# Mutating a nanobody against a FAS1 domain-containing protein

Target, a FAS1 domain-containing protein from Glomeromycetes: MEKDLTTFVDYLRMFGDIIDRLDDKDESLTLFAPINKVFHNATNKPSYVTSSSEDPMEKIRRFVLAHIVPKSSKLHNGEKLDTLLEGTKIEVKLGNDGNFILNEKANTGMTKEAVNGRFYKIDATLI

Starting nanobody, numbered sequentially along its chain: QVQLVQSGGGLVQAGGSLRLSCAASVRLSSFSGMGWYRQAPGKQRELVADISLFGYTNYADSGKGRFTISRDNAKNTVYLQMNRLKPEDTAVYYCHAIDVVDPDAEAWGQGTQVTVSS

Folding the sequences together gives this model.
């Protein structure tokens, strides 16, 4: 397990059905995993003012689903990828340094491939 | 609107102890993490300790071994126990929380002065 991905991995582990799909050898999935820095660093931004009646578990589930693509192929410049979250897409752009930029904000600078699918570390959230 | 209400600061002699409290207006499961930062006059705000949604703790070197972060989910409250206080610990302490999915959605407490006299 990557030590800089523990937050996202713990979110994945909350959902047994998603884990089952990631472990399913008959499925081809690509996972875009935000690194821990994305979740933990204070930014000195204005006070958090959002009040939400939404169940935090459902927020986390939608977040996780938005970071999984139901295909396992190399990324191509100009692609728009469907995610497991219905109606949510990832726009892929090839950066000048050969890395991909997702949704105009998330870089794939640290990329690893898993045996049963593709796996990318990213430095921002996709939603 | 999420609010973090702090209590527990004050003036204490060196070697003494204080416990800071931070009560959230929502369940603590709404946050990927909570913790304390502090800011001394003329210095940048710095992390003191944090605790994740899953209970993992992290401590800055300046307070490691002297400070303990804990939480009470039933009371929506996070605590910082500060022991063997030093004059260098004098600062305004701020409670901090980050949304479970939006890292730009942060909440800050109002600040609590801790003054440690020599």
């Amino acid at each position: 397990m990557e030590k800089d991905l523990t937050t996202f991995v713990d979110y994945l582990r909350m959902f047994g059905d998603i884990i089952d799909r990631l472990d399913d050898k008959d499925e081809s999935l690509t996972l875009f995993a935000p690194i821990n820095k994305v979740f933990h660093n204070a930014t000195n931004k204005p006070s958090y003012v959002t009040s939400s009646s939404e169940d935090p578990m459902e927020k986390i589930r939608r977040f996780v689903l938005a970071h999984i693509v139901p295909k396992s192929s190399k990324l191509h410049n100009g692609e728009k990828l469907d995610t497991l979250l219905e109606g949510t897409k990832i726009e892929v752009k090839l950066g000048n340094d050969g890395n991909f930029i997702l949704n105009e904000k998330a870089n794939t600078g640290m990329t690893k491939e898993a045996v049963n699918g593709r796996f990318y570390k990213i430095d921002a959230t996709l939603i | 609107q999420v609010q973090l209400v702090q209590s527990g600061g004050g003036l204490v002699q060196a070697g003494g102890s204080l416990r800071l409290s931070c009560a959230a207006s929502v369940r603590l499961s709404s946050f990927s993490g909570m913790g304390w930062y502090r800011q001394a006059p003329g210095k940048q705000r710095e992390l003191v300790a944090d605790i994740s949604l899953f209970g993992y703790t992290n401590y800055a070197d300046s307070g490691k071994g002297r400070f303990t972060i804990s939480r009470d989910n039933a009371k929506n409250t996070v605590y910082l126990q500060m022991n063997r206080l030093k004059p260098e610990d004098t600062a305004v302490y701020y409670c901090h929380a980050i949304d479970v999915v939006d890292p730009d959605a942060e909440a800050w407490g109002q600040g609590t002065q801790v003054t440690v006299s020599s």

All structures and binding effects here are computed rather than measured, and may be mistaken.

## Step 1: Ile98 to Leu, Val100 to Ile, Ala105 to Leu

In the binder's CDR3 loop, Ile98 rests on target His40 and Asn41, and Ala105 grazes Tyr48. Val100 packs against target Ile60 and makes a backbone hydrogen bond to Tyr11. Is this variant predicted to bind more weakly than the starting design, or more strongly?

Result: More weakly, most likely. No reliable pose emerges, so the starting design remains the incumbent. All three mutations keep hydrophobic character, suggesting that shape matters too.

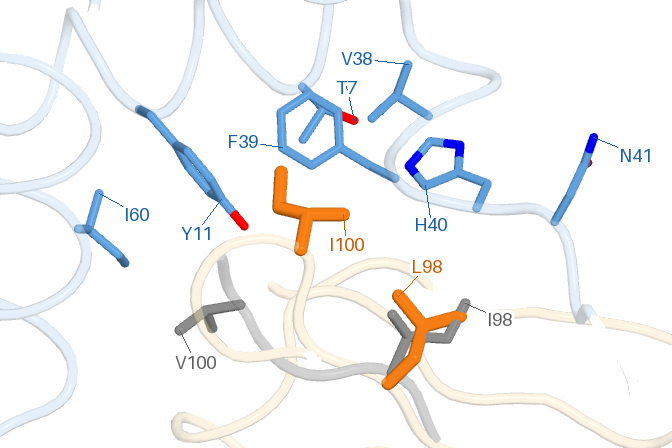
Val100 to Ile and Ile98 to Leu overlaid on the earlier pose near target Tyr11, His40 and Ile60, with old side chains gray, new ones orange and target residues blue. The close-ups each come from a single predicted structure, whose polar contacts are dashed; the text follows the consensus of the predictions, so the two can differ.

## Step 2: Ser30 to Met, Phe31 to Trp, Leu53 to Phe

In CDR1, Ser30 brushes target Pro56 and Phe31 has no consistent contact. CDR2's Leu53 just reaches target Tyr11 and Ile60. How does enlarging all three affect recognition?

Result: Predicted recognition suffers, and the incumbent stays. The placement becomes uncertain, perhaps because the added bulk crowds the target's helices.

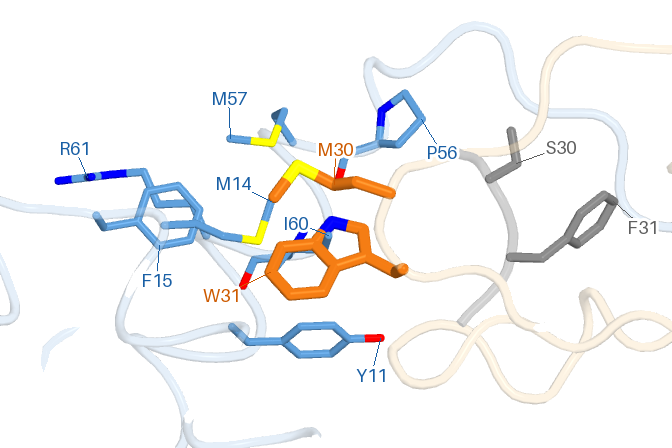
Phe31 to Trp and Ser30 to Met overlaid on the earlier pose near target Met14, Pro56 and Ile60.

## Step 3: Phe54 to Leu, Glu106 to Gly

CDR2's Phe54 covers target Asp10, Tyr11 and Met14. CDR3's Glu106 hydrogen-bonds to target Thr43 and, backbone to backbone, Tyr48. Is this variant expected to be affinity-enhancing, affinity-reducing or neutral?

Result: Neutral in the prediction, so it is not adopted. Leu54 retains only Met14, and Gly106 skims Tyr48 and Val49. The binder shifts, and its Ser32 trades a bond to target Phe39 for packing on Tyr11 and Ile60, which may offset the losses.

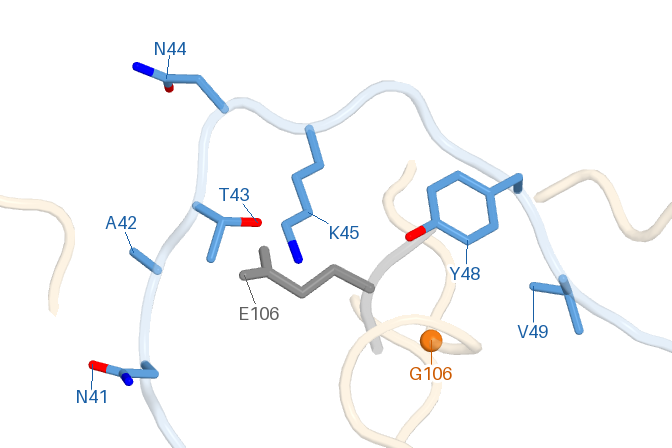
Glu106 to Gly beside target Thr43, Tyr48 and Val49.

## Step 4: Leu53 to Met, Tyr56 to Pro, Glu106 to Gln

CDR2's Leu53 and Tyr56 lightly touch the target, at Tyr11 and Ile60 and at Asp10 respectively. Glu106 holds target Thr43 and Tyr48. Which bin fits the prediction: stronger binder, weaker binder or no change?

Result: A much stronger binder in the prediction, and the new incumbent. Met53 settles against Tyr11, while Pro56 makes no lasting contact. Gln106 hydrogen-bonds to the backbones of target Asn41 and Thr43, packs on Ala42 and Thr43, and bonds through its own backbone to Ser47. Unlike glutamate, its amide can donate hydrogen bonds to backbone carbonyls. That plausibly helps, though the three mutations cannot be credited separately.

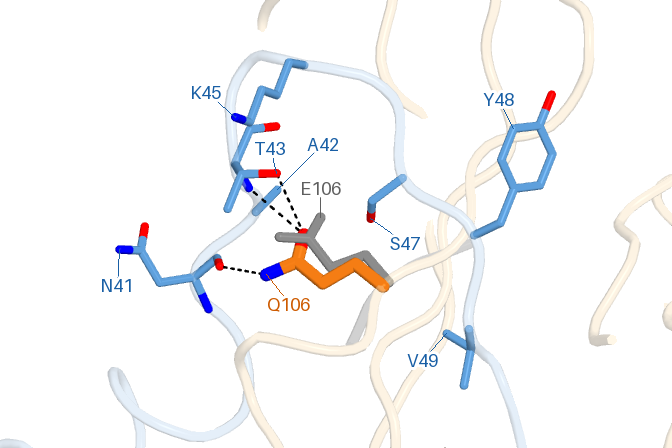
Glu106 to Gln beside target Asn41, Ala42, Thr43 and Ser47.

## Step 5: Val101 to Gln, Pro103 to Ser, Gln106 to His

In CDR3, Val101 nestles against target Lys59, Ile60 and Phe63, Pro103 against Val38 and Thr125, and Gln106 against the Asn41–Thr43 loop. How does this variant compare with the incumbent?

Result: It probably underperforms by far and is dropped. No dependable pose forms. Polar replacements may suit the two largely hydrophobic patches poorly, and histidine may miss glutamine's bonds.

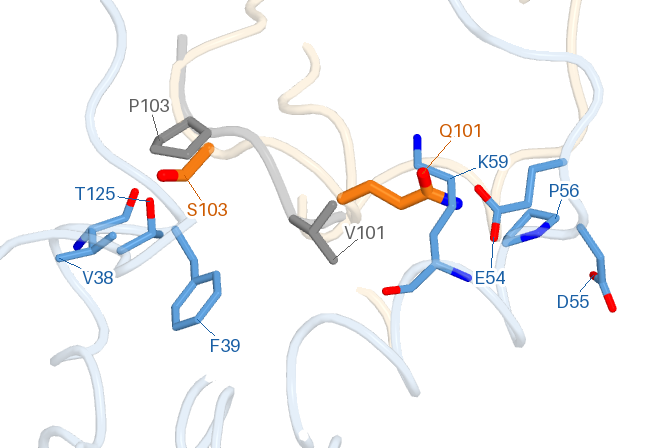
Val101 to Gln and Pro103 to Ser overlaid on the earlier pose near target Val38, Lys59 and Thr125.

## Step 6: Ser29 to Thr, Ala107 to Gly

CDR1's Ser29 grazes target Pro56, and CDR3's Ala107 grazes Ser47 and Val49. Do these mutations weaken the modelled interaction?

Result: Yes, the modelled interaction weakens greatly, with no trustworthy pose, and the incumbent stands. Such faint contacts do not explain this, though glycine might loosen CDR3.

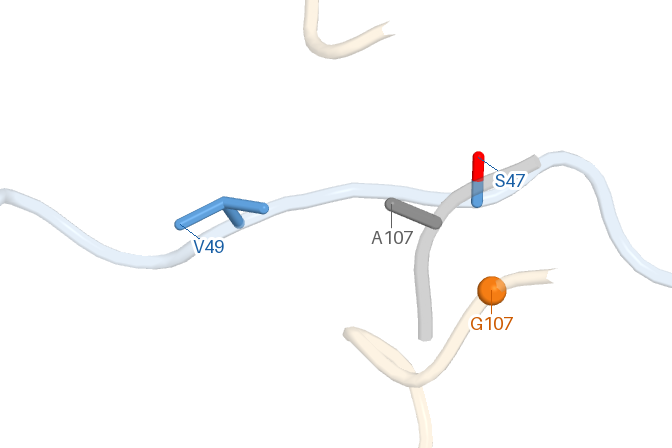
Ala107 to Gly beside target Ser47 and Val49.

## Step 7: Ser32 to Thr, Ile98 to Thr, Pro103 to Asp

CDR1's Ser32 hydrogen-bonds to the backbone of target Phe39. Ile98 lies on target His40 and Asn41, and Pro103 on Val38 and Thr125. Would predicted binding be weaker or stronger?

Result: Far weaker, most likely, so none is kept. The binder finds no convincing position. Lost hydrophobic packing, or a charge placed against Val38, could be responsible.

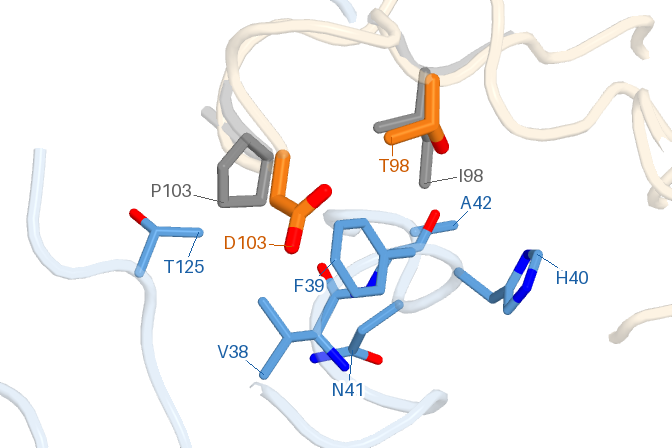
Pro103 to Asp and Ile98 to Thr overlaid on the earlier pose near target Val38, His40 and Thr125.

## Step 8: Ser32 to Ile, Gln106 to Leu

Ser32 bonds to the target backbone at Phe39, and Gln106 at Asn41 and Thr43. What happens to recognition when both turn hydrophobic?

Result: Predicted recognition suffers badly, and the incumbent holds. The pose is unresolved. Neither new side chain can hydrogen-bond, which may leave target backbone groups without partners.

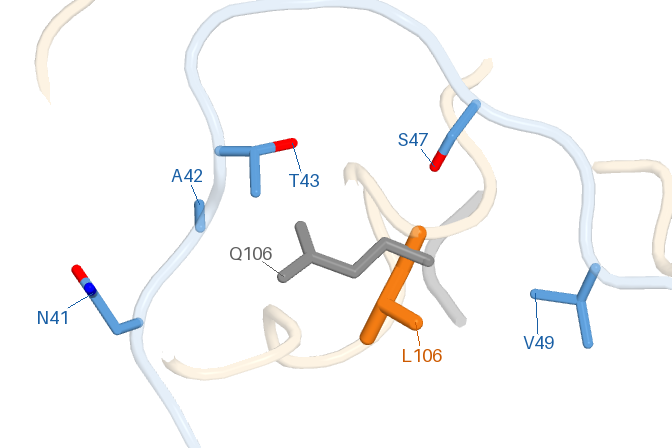
Gln106 to Leu overlaid on the earlier pose near target Asn41, Ala42 and Thr43.

## Step 9: Ser32 to Ile, Gly33 to Thr

Ser32 supplies the bond to target Phe39, while its CDR1 neighbour Gly33 has no regular contact. Is this pair predicted to be affinity-enhancing, affinity-reducing or neutral?

Result: Affinity-enhancing by prediction, making this the incumbent. Ile32 packs on target Thr7, Tyr11 and Phe39, although binder Met53 loses Tyr11. Thr33 takes over the Phe39 backbone bond and adds one to His40. The pair seems to gain packing without sacrificing the polar link. Step 8 may therefore have suffered from lacking Thr33, losing Gln106, or both.

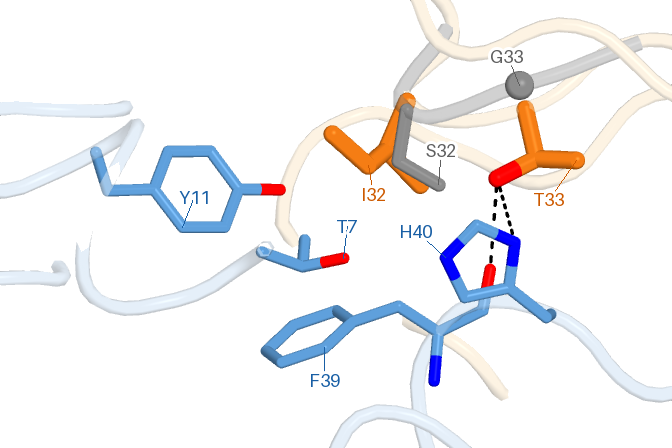
Ser32 to Ile and Gly33 to Thr beside target Thr7, Tyr11, Phe39 and His40.

## Step 10: Arg27 to Trp, Ala107 to Ser

CDR1's Arg27 leans on target Pro56, and Ala107 now has no persistent contact. Which is expected: stronger binder, weaker binder or no change?

Result: No real change is predicted, and the incumbent stays. Trp27 gives up Pro56, but Ser107 hydrogen-bonds to the backbone of target Val49, which binder Phe31 also packs against. Gains and losses may cancel.

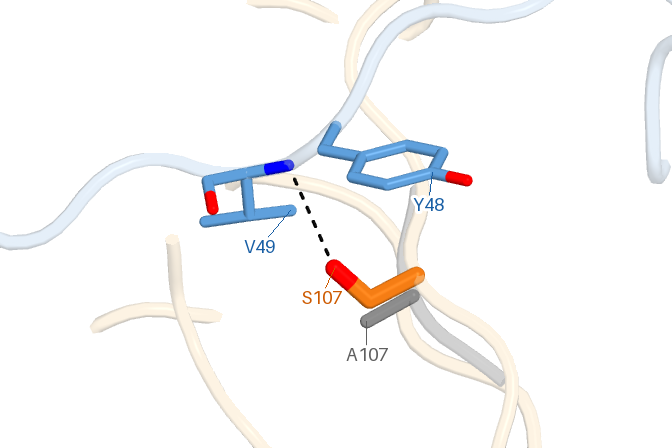
Ala107 to Ser beside target Tyr48 and Val49.

## Step 11: Phe54 to Arg, Asp99 to Arg, Val100 to Leu

Phe54 sits on target Asp10, Tyr11 and Met14. CDR3's Asp99 forms a salt bridge with target Lys59, and Val100 contacts Tyr11 and Ile60. How does this variant fare against the incumbent?

Result: It probably underperforms severely and is discarded. No credible pose appears. Arg99 could repel Lys59, although losing the aromatic ring or enlarging Val100 could also matter.

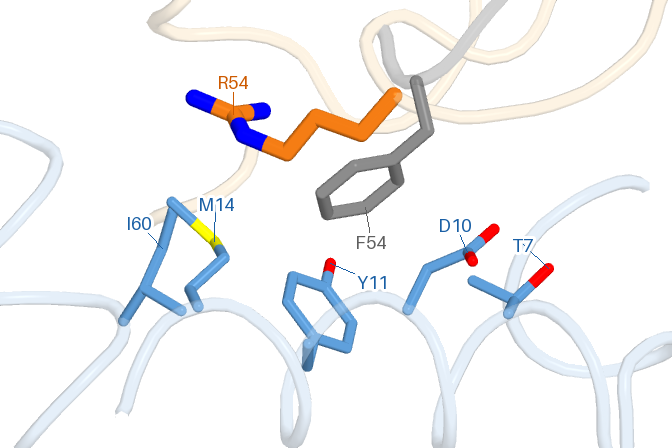
Phe54 to Arg overlaid on the earlier pose near target Asp10, Tyr11 and Met14.

## Step 12: Ser30 to Asp

Ser30, in CDR1, currently makes no stable contact with the target. Does an aspartate here weaken the computed interaction?

Result: No, the predicted interaction tightens, and this becomes the incumbent. Asp30 only brushes target Ser52, Pro56 and Lys59. A negative charge near Lys59 may help through longer-range attraction, though no salt bridge is seen.

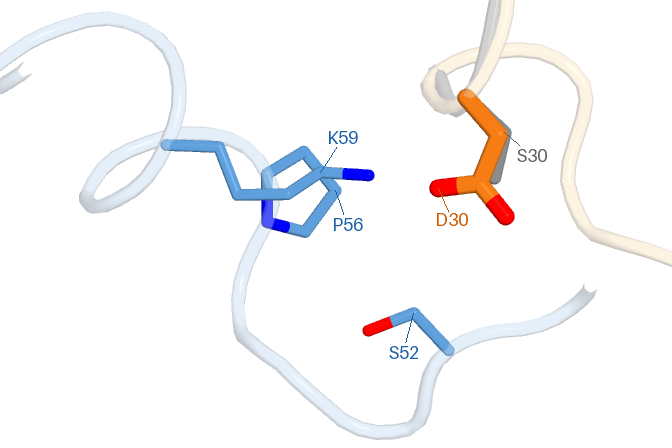
Ser30 to Asp beside target Ser52, Pro56 and Lys59.

## Step 13: Val100 to Ser

Val100 presses on target Ile60 while its backbone bonds to Tyr11. Is the serine variant predicted to bind more weakly or more strongly?

Result: Much more weakly, most likely, so valine stays. This mutation alone leaves no reliable pose. Serine could still offer the backbone bond, which points to lost hydrophobic packing. The larger isoleucine and leucine also fared poorly, albeit alongside other mutations, hinting at a snug site.

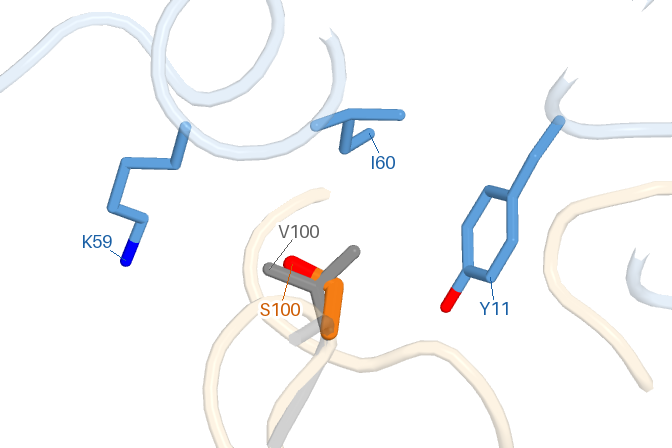
Val100 to Ser overlaid on the earlier pose near target Tyr11, Lys59 and Ile60.

## Step 14: Val26 to Ile, His96 to Asn

CDR1's Val26 packs against target Ser51, and CDR3's His96 against Ala42. How do these mutations affect recognition?

Result: Predicted recognition suffers, and neither is retained. Both contacts fade to a light touch. Binder Trp108 gains a hydrogen bond to the backbone of target Thr43, apparently too little to repay the looser packing.

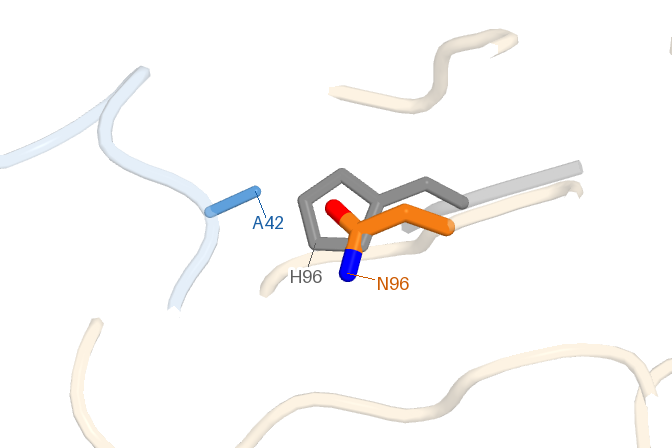
His96 to Asn beside target Ala42.

## Step 15: Thr33 to Leu

Thr33 hydrogen-bonds to the backbone of target Phe39. Is leucine here expected to be affinity-enhancing, affinity-reducing or neutral?

Result: Affinity-reducing, as computed, so threonine remains. Leu33 packs on target His40 but has no hydroxyl for Phe39. The hydrogen bond appears to be worth more than the added packing.

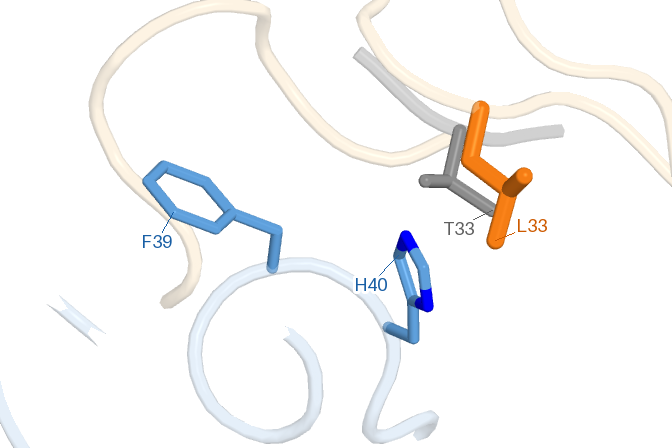
Thr33 to Leu beside target Phe39 and His40.

## Step 16: Phe54 to Leu, Asp104 to Asn

Phe54 still covers target Asp10, Tyr11 and Met14. CDR3's Asp104, initially salt-bridged to target Lys45, now just skims Thr43 and Ser47. Which bin fits the predicted binding: stronger, weaker or unchanged?

Result: A far weaker binder in the prediction, leaving the incumbent in place. Leu54 touches Thr7, Asp10 and Tyr11 but loses Met14, while Asn104 makes a backbone hydrogen bond to Ser47. The lost ring or lost charge may matter, but Leu54 was tolerated in step 3's shifted pose, so the cause is unclear.

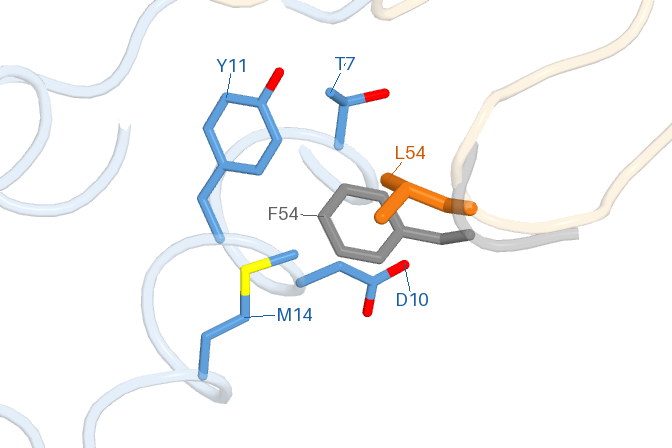
Phe54 to Leu beside target Thr7, Asp10, Tyr11 and Met14.

## Step 17: Ala105 to Ser, Gln106 to Ser

Ala105 now packs on target Val49, and Gln106 grips the Asn41–Thr43 loop and Ser47. How do two serines compare with the incumbent?

Result: They probably underperform by a wide margin and are set aside. The pose becomes doubtful. Ser106 may be too short for glutamine's bonds, and Ser105 too polar for Val49.

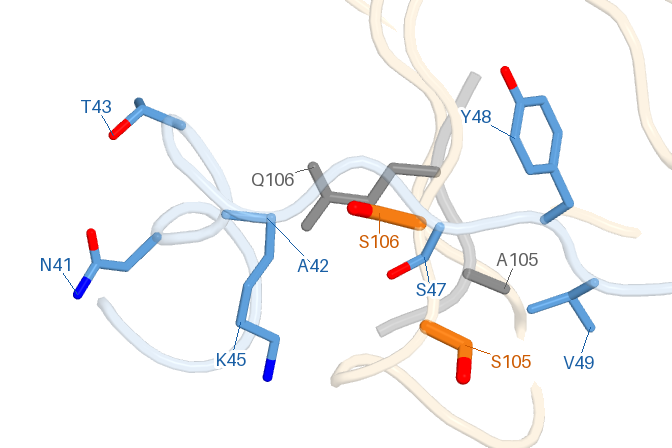
Gln106 to Ser and Ala105 to Ser near target Asn41, Thr43 and Val49.

## Step 18: Asp50 to Gln, Ala105 to Trp, Gln106 to Thr

CDR2's Asp50 grazes target His40, Ala105 meets Val49, and Gln106 bonds to Asn41, Thr43 and Ser47. Do these mutations weaken the predicted interaction?

Result: Yes, the modelled interaction weakens sharply, and the incumbent is retained. No clear pose emerges. Tryptophan may crowd Val49, and threonine lacks glutamine's reach.

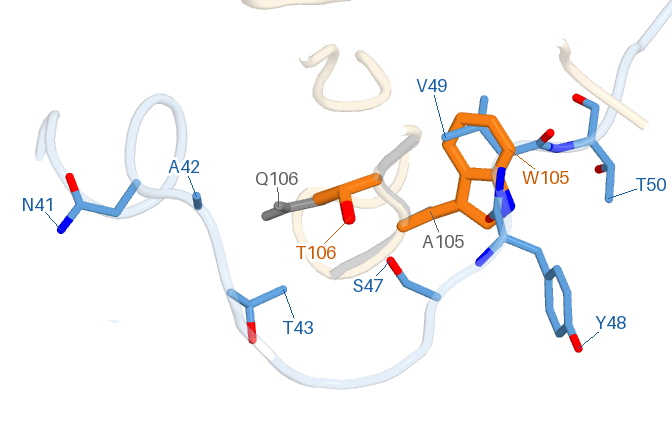
Gln106 to Thr and Ala105 to Trp overlaid on the earlier pose near target Asn41, Thr43 and Val49.

## The final design and what the target wants

The best design, from step 12, carries Ser30 to Asp, Ser32 to Ile, Gly33 to Thr, Leu53 to Met, Tyr56 to Pro and Glu106 to Gln. Its interface is confidently modelled, and it is predicted to bind far better than the start.

Final nanobody: QVQLVQSGGGLVQAGGSLRLSCAASVRLSDFITMGWYRQAPGKQRELVADISMFGPTNYADSGKGRFTISRDNAKNTVYLQMNRLKPEDTAVYYCHAIDVVDPDAQAWGQGTQVTVSS

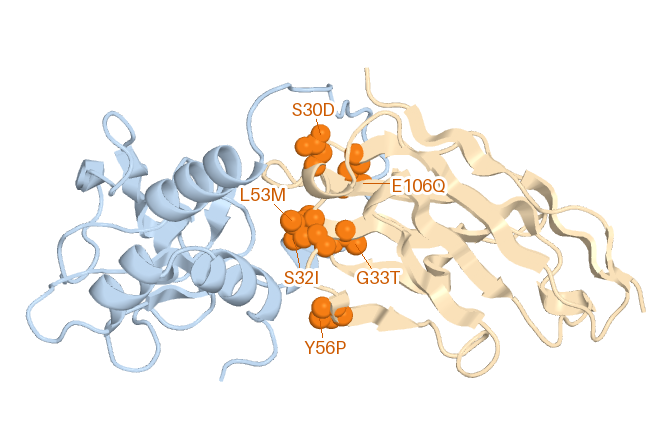
The whole final complex, target pale blue and binder pale orange, with side chains that differ from the start as orange spheres.

The predictions favor hydrophobic packing on the target's helices: binder Ile32 and Phe54 around target Tyr11, Met53 and Val100 on Ile60, Val101 reaching Phe63, and Pro103 on Val38. Along the target's loop, binder Tyr37, His96 and Trp108 rest on Ala42, and Ala105 on Val49.

They also favor polar side chains that reach exposed target backbone, namely binder Thr33 at Phe39 and Gln106 at Asn41 and Thr43, plus a negative charge at binder position 30 near target Lys59.

The clearest things to avoid, each tested alone, are serine at binder position 100 and leucine at 33. Combined mutations also argue, less directly, against replacing Gln106, making positions 101 and 103 polar, putting a positive charge at 99, or adding bulk at 100 and 105.